# Shaping a minibinder against a Mur ligase domain

The target was a bacterial Mur ligase C-terminal domain-containing protein, and the sequence used may represent just one domain of it.

Target sequence: MPGTHNMLNALVAFAMAEQQGISTEKLLEGLATFKGVKRRMSFEIHSSEQLYVDDYAHHPTAIIALYQTVKSLYPSKEISIVFQPHLFSRTRDFMSDFAQSLSLFEKVYLLPIYPAREQPITGVTSEVLLTKITAPFKMMVSKKNMIEIIGKDKPSCLLSLGAGDIGLEVNHIKKALL

The site was largely helical, combining leucines, alanines and threonines with nearby loops and a strand that offered polar and aromatic side chains. The binder was a 73-residue miniprotein with three helices.

Starting sequence: MTTEEKLARAEELAERIRPYQRADPGIFEVNEDAAEYMYYAVLQFIMFRRTGNDVRLEIMIRLLEEALREIEQ

Predicted structure:
């Protein structure tokens, strides 16, 4: 996995900060050493009228962390998400947690589960997950139709999250928002 | 919890993770899920230092706990 050396540097910096009062600049330097991995809080569009951020996050607590980071940086923005769950087993194991994290968003565009090499699990689908989300707006999308839907809706602040092939759609999403 | 208590808890969790990080191979080289939790935990600490908002420490603690759970199963 790219970035493992950088992760160790960041963890050491955290432990040293508790002992030595480490500066924010040193901590940012440690985090910058994660640059070997694409799709880590990538600002694809960054203007006063449109914000689009792409990220590799695929666990519920990571989704919460990103939501809170973007909300902290842009407190007046309503945040929308297009999310592709990764693996049937992860979606099964974290179903309730995914629903809770995704319910933070004003709009949720949910893709089918990216299976990687797993077989489908009965009762474990994005449609089932969608029924548990309480966002004011939520809908199922496919990779084919999401570009048109997002381009018509033009959410002013959009996150695209997931470790699967949603990452191949980033440039298409970006063009649809512009 | 106070901000100081949250920092102490996060340090306790980080110290529990440290032996696995220092192993050969290190845990973050071989466990992608643990590595993800750690990346976002460090990000929350950085954002806490930038903003002073200790809700970030609550999220960081949860991410560290999830990293440990992943490591220890």
């Amino acid at each position: 996995m790219p970035g493992t050396h950088n992760m160790l540097n960041a963890l050491v910096a955290f432990a040293m900060a508790e002992q030595q009062g480490i500066s924010t600049e040193k901590l940012l330097e440690g985090l910058a050493t994660f640059k070997g991995v694409k799709r880590r809080m990538s600002f694809e569009i960054h203007s006063s009228e449109q914000l689009y951020v792409d990220d590799y996050a695929h666990h519920p607590t990571a989704i919460i962390a990103l939501y809170q980071t973007v909300k902290s940086l842009y407190p007046s923005k309503e945040i929308s998400i297009v999310f592709q769950p990764h693996l049937f087993s992860r979606t099964r194991d974290f179903m309730s947690d995914f629903a809770q994290s995704l319910s933070l968003f004003e709009k949720v565009y949910l893709l089918p589960i990216y299976p990687a090499r797993e077989q489908p699990i009965t009762g474990v689908t994005s449609e089932v997950l969608l029924t548990k989300i309480t966002a004011p707006f939520k809908m199922m999308v496919s990779k084919k139709n999401m570009i048109e839907i997002i381009g018509k809706d033009k959410p002013s602040c959009l996150l695209s999250l997931g470790a699967g092939d949603i990452g191949l759609e980033v440039n298409h999403i970006k063009k649809a928002l512009l | 919890m106070t901000t100081e208590e949250k920092l102490a808890r996060a340090e306790e969790l980080a110290e529990r993770i440290r032996p696995y990080q220092r192993a050969d191979p290190g845990i973050f080289e071989v466990n992608e899920d643990a590595a993800e939790y750690m990346y976002y935990a460090v990000l929350q600490f950085i954002m806490f230092r930038r903003t002073g908002n200790d809700v970030r420490l609550e999220i960081m603690i949860r991410l560290l706990e999830e990293a440990l759970r992943e490591i220890e199963q």

All structures and binding outcomes here were computed from modelled complexes, and none was measured. In each round, a script made replacements in the best design so far, called the incumbent. The starting design could not be placed reliably on the target.

## Round 1: R18E, A35I and L63Y

One replacement went into each binder helix, at positions with no established contacts. The variant ranked worse and was dropped. Its placement was also uncertain, so contacts could not explain the decline.

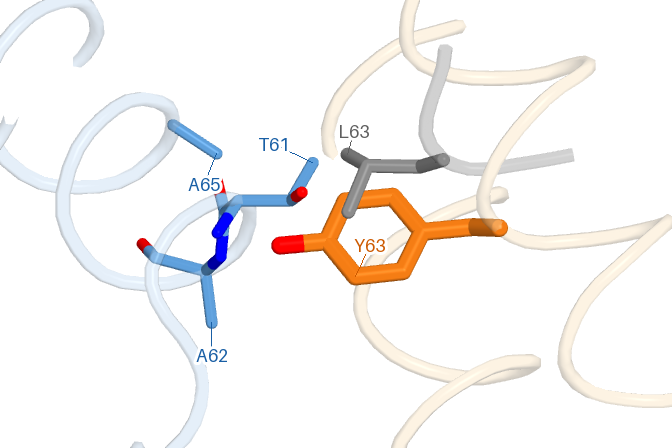
L63Y is shown with target Thr61, Ala62 and Ala65, with the old side chain gray, the new one orange and target residues blue. Each close-up shows one of several predicted models, with close polar atoms joined by dashes; the discussion ignores those that don't recur across predictions.

## Round 2: Y39F

This replacement removed the hydroxyl from binder Tyr39 in helix 2, whose partners were unknown. Predicted binding was essentially unchanged, and the incumbent stayed. Without a dependable complex, this said little about the hydroxyl's role.

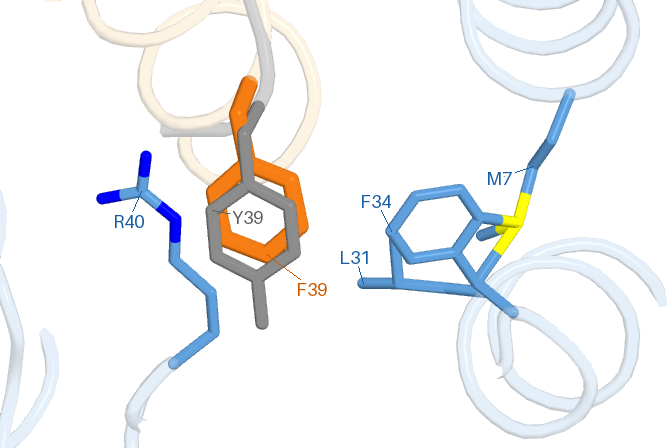
Y39F is shown with target Met7, Leu31, Phe34 and Arg40.

## Round 3: R18G

Binder Arg18 in helix 1, with no assignable contacts, lost its side chain. The design ranked about the same and was not kept. Its position on the target remained unresolved.

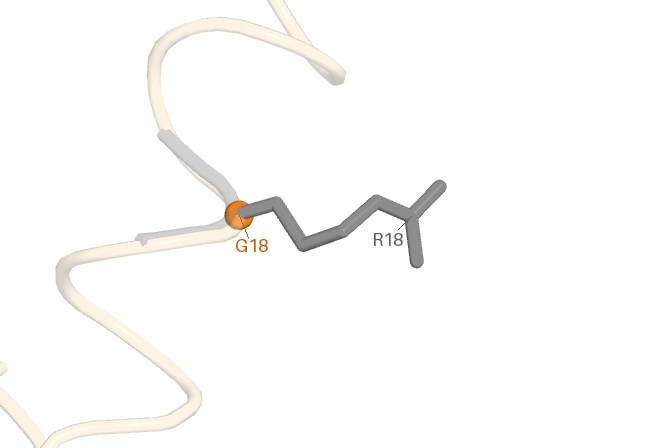
R18G is shown with the old binder laid onto the new pose and no target residue near enough to draw.

## Round 4: Q21M, E29T and I46E

These replacements fell in helix 1, a loop and helix 2 of the binder, respectively, none at a known contact. Predicted affinity held roughly level, leaving the incumbent in place. No clear binding mode emerged, and opposing effects could have cancelled.

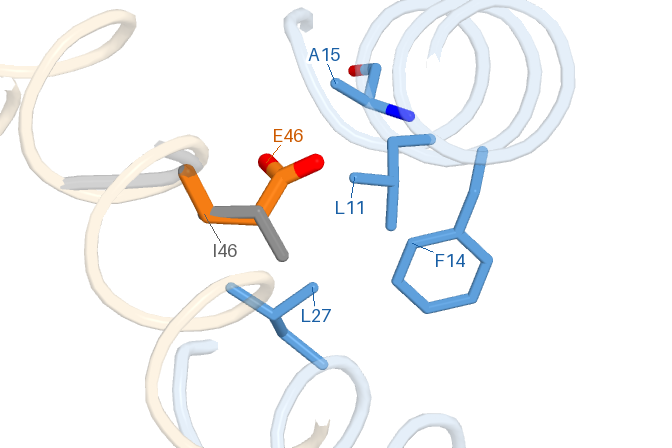
I46E is shown with target Leu11, Phe14, Ala15 and Leu27, with the old binder laid onto the new pose.

## Round 5: R18G, F45Q and E66R

The binder's helix 1 glycine was tried again, with a polar replacement for Phe45 in helix 2 and a charge reversal at Glu66 in helix 3. None of the old residues had defined partners. Predicted binding was weaker, and the set was discarded. Docking stayed uncertain, leaving the cause open.

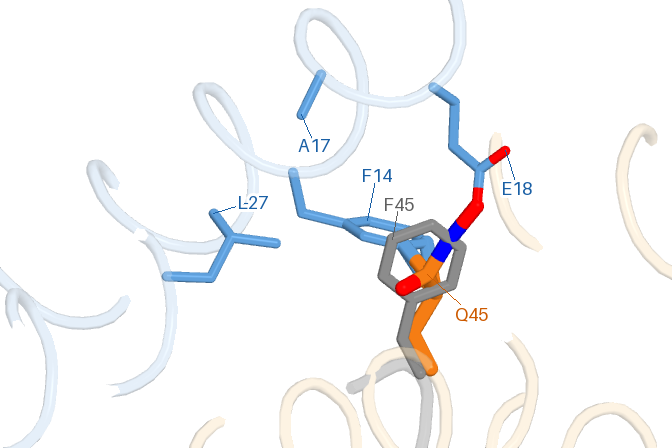
F45Q is shown with target Phe14, Ala17, Glu18 and Leu27.

## Round 6: I59V

Binder Ile59 in helix 3, its contacts undetermined, was shortened by one carbon. The replacement was expected to hurt and was rejected. There was no trustworthy interface to show why.

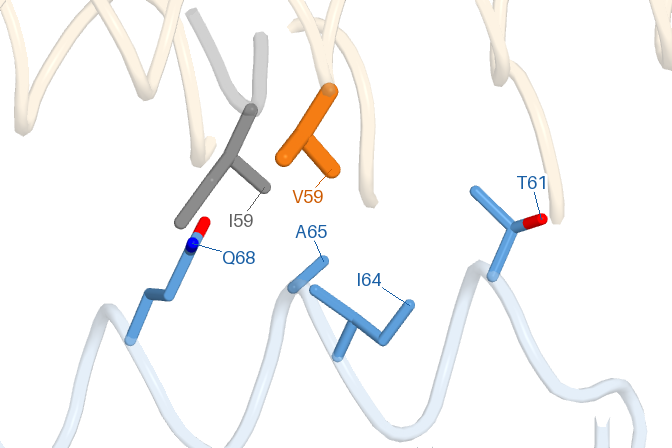
I59V is shown with target Thr61, Ile64, Ala65 and Gln68.

## Round 7: V42R

Binder Val42 in helix 2, which had no known partner, became a long, positively charged arginine. The design ranked better and became the incumbent. The binder could now be placed on the target, yet Arg42 made no consistent contact with it. The benefit may have been indirect, perhaps from discouraging competing orientations.

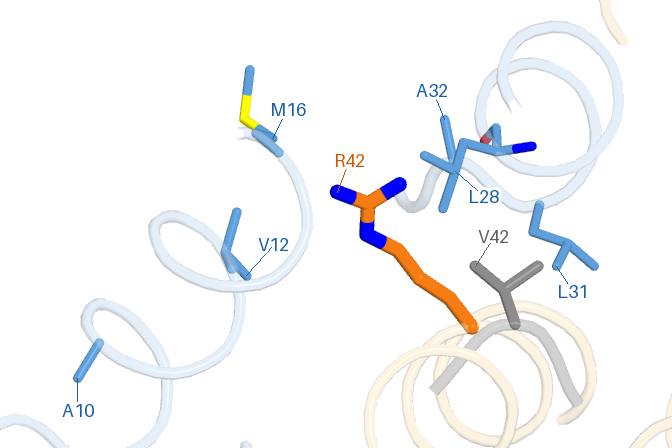
V42R is shown with target Ala10, Val12, Met16, Leu28, Leu31 and Ala32.

## Round 8: Q44M

Binder Gln44 in helix 2 had rested against target Ala65, hydrogen-bonding to its backbone and to target Thr69. With methionine there, predicted affinity rose, and the replacement was carried forward.

Met44 kept the packing without either hydrogen bond. The binder shifted, costing its Glu36 a hydrogen bond to target His59 and its Arg56 the packing against target Gln68. A nonpolar side chain may have suited the alanine surface better, since burying an amide means stripping away its water.

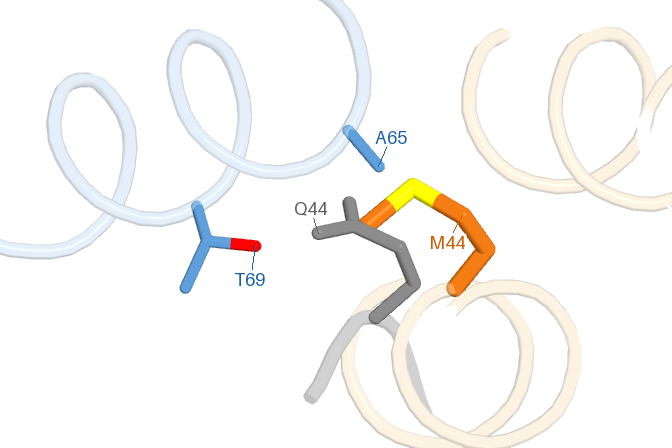
Q44M is shown with target Ala65 and Thr69.

## Round 9: R18M, E32M and R62H

In the binder, Arg18 had grazed target Asn6 and Met7, Glu32 in helix 2 had no lasting contact, and Arg62 in helix 3 had leaned on target Thr61. Predicted binding was far weaker after these replacements, so the incumbent stood. The variant no longer docked reliably. Losing the Arg62 contact may have contributed, but three charged residues had changed together.

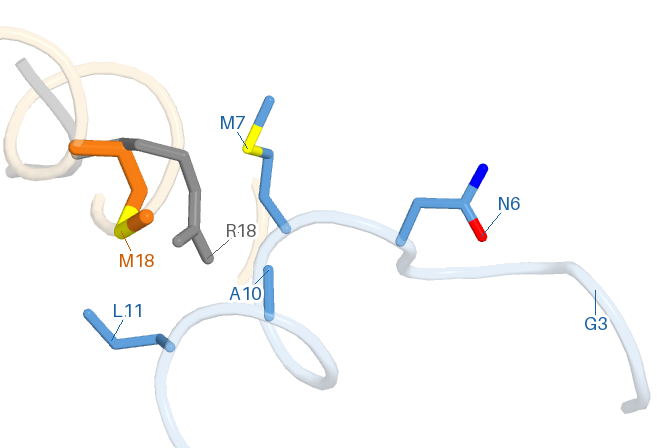
R18M is shown with target Gly3, Asn6, Met7, Ala10 and Leu11.

## Round 10: M47S

Binder Met47 in helix 2 had packed against target Thr69. The serine variant ranked worse and was set aside. Ser47 found no stable partner, and the binder moved, separating its Ala14, Leu43 and Phe45 from target Met7, Leu28 and Leu11, respectively. Methionine's reach probably helped seat the wider hydrophobic face.

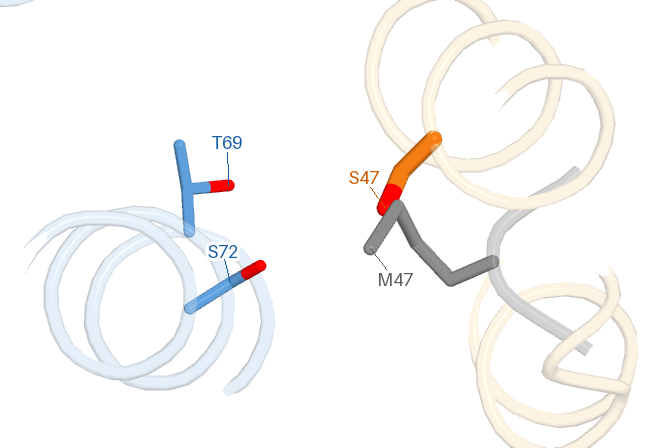
M47S is shown with target Thr69 and Ser72.

## Round 11: E66N

Binder Glu66 had both hydrogen-bonded to and packed against target Thr61. Predicted affinity fell with asparagine, which was not retained. Asn66 preserved the hydrogen bond but not the packing, suggesting that glutamate's length or charge mattered as well.

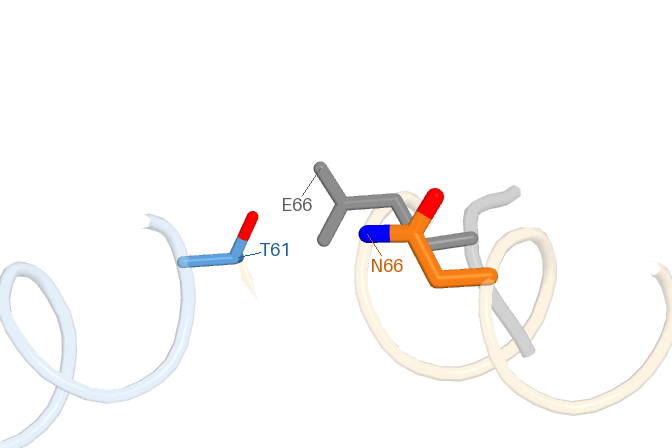
E66N is shown with target Thr61.

## Round 12: I59F

An aromatic ring replaced binder Ile59, which by now lay against target Ala65 and Gln68. The design ranked far worse, and isoleucine stayed. The variant had no dependable placement, perhaps because the ring was too bulky to fit against the target helix. Together with the earlier valine result, this suggested a narrow preference for size and shape.

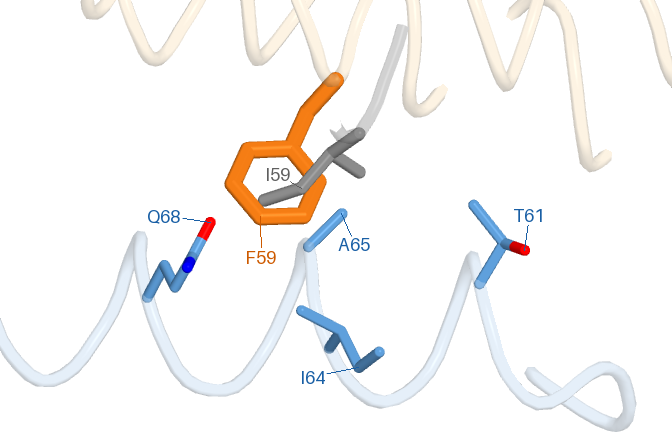
I59F is shown with target Thr61, Ile64, Ala65 and Gln68.

## Round 13: E66S

Binder Glu66, with its hydrogen bond and packing at target Thr61, became serine. This was expected to hurt binding, and the incumbent was kept. Ser66 made no persistent target contact. Like asparagine, it was shorter and uncharged, again pointing to reach or charge.

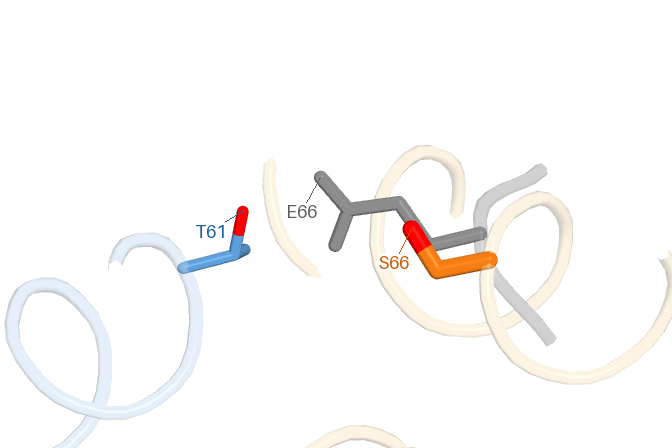
E66S is shown with target Thr61.

## Round 14: Y39V

Binder Tyr39 had spread across target Leu31, Ala32 and Arg40. Valine gave weaker predicted binding and was rejected. Val39 only brushed target Arg40, and a shift pulled binder Ala14, Glu36 and Tyr40 away from target Met7, Ala62 and Ala65, respectively. The ring probably supplied useful surface, consistent with the neutral phenylalanine result, although that came before the binder had a defined position.

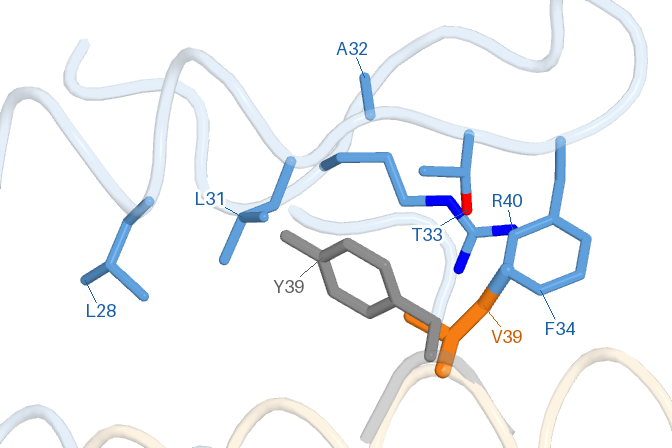
Y39V is shown with target Leu28, Leu31, Ala32, Thr33, Phe34 and Arg40.

## Round 15: E11H, E36H and F45H

Binder Glu11 in helix 1 had touched target Thr4 and Leu8, and binder Phe45 had touched target Leu8 and Leu11. Binder Glu36 in helix 2 had packed against target Ala57, His59 and Ala62, hydrogen-bonding to His58 and to the backbone of both histidines. The triple replacement ranked worse and was dropped.

Binder His11 lacked a steady partner, His36 hydrogen-bonded to target Asp55 and lay against Tyr56 and Ala57, and binder His45 met target Phe14. As the binder shifted, its Arg49 reached target Glu18, while its Ala14, Arg42 and Leu43 lost packing contacts. Losing the carboxylate's loop bonds or the hydrophobic phenyl ring could explain the result, but neither was isolated.

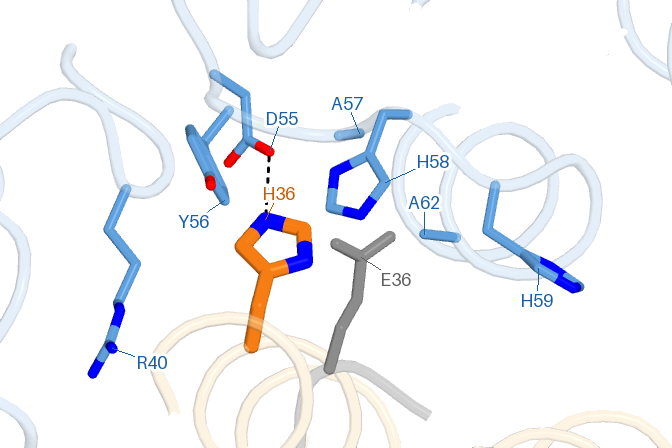
E36H is shown with target Arg40, Asp55, Tyr56, Ala57, His58, His59 and Ala62.

## Round 16: I17V, Y40H and R56H

Binder Ile17 in helix 1 had no regular target contact. Binder Tyr40 in helix 2 had hydrogen-bonded to target Arg40 and Asp55 and packed against Ala57, Ala62, Ala65 and Leu66. Binder Arg56 in helix 3 had hydrogen-bonded to target Gln68 and Ser72. Predicted binding was far stronger with the three replacements, and all were kept.

Val17 still had no regular contact. Binder His40 retained the bond to target Asp55 and nestled against Asp55, Tyr56, Ala57, Ala62 and Leu66. Binder His56 packed against target Gln68 and bonded to Ser72. In the shifted complex, binder Glu36 gained packing and a backbone hydrogen bond with target Tyr56, plus a bond to His59. It lost contact with target Ala62, as did binder Arg50 with target Glu18. The smaller ring at binder position 40 may have let helix 2 settle against the target loop, though no single replacement could be credited.

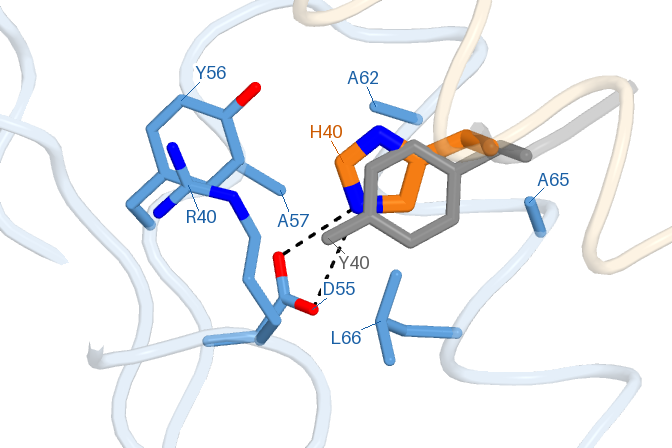
Y40H is shown with target Arg40, Asp55, Tyr56, Ala57, Ala62, Ala65 and Leu66.

## The resulting design

The best design carried I17V, Y40H, V42R, Q44M and R56H. It ranked far better than the start and had a confidently predicted interface.

Final sequence: MTTEEKLARAEELAERVRPYQRADPGIFEVNEDAAEYMYHARLMFIMFRRTGNDVHLEIMIRLLEEALREIEQ

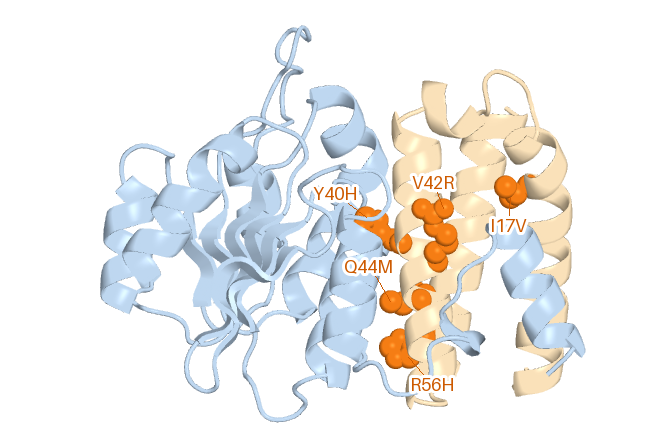
The whole final complex is shown with the target pale blue, the binder pale orange and side chains differing from the start as orange spheres.

## What this target wants from a binder

The predictions favored an interface led by binder helix 2, with polar groups facing the target's Asp55 to His59 stretch. Binder Glu36 supplied a hydrogen-bond network there, His40 bonded to target Asp55, and binder Asp33 and Tyr37 engaged the target histidines. Asp33 also formed a salt bridge with target Arg90.

Elsewhere on that helix, the predictions favored an aromatic ring at 39, methionines at 44 and 47, and arginine over valine at 42, the last unexplained by contacts. Binder Leu43, Phe45 and Ile46 covered hydrophobic target residues including Leu11, Phe14 and Leu28. On helix 3, they favored isoleucine at 59 against target Ala65 and Gln68, and glutamate at 66 reaching target Thr61, with binder His56 contacting target Ser72.

The predictions disfavored shrinking binder Tyr39, Met47 or Glu66, and either trimming or enlarging Ile59. Replacing binder Glu36, Phe45 or Arg62 also looked risky, although that evidence came only from combined replacements.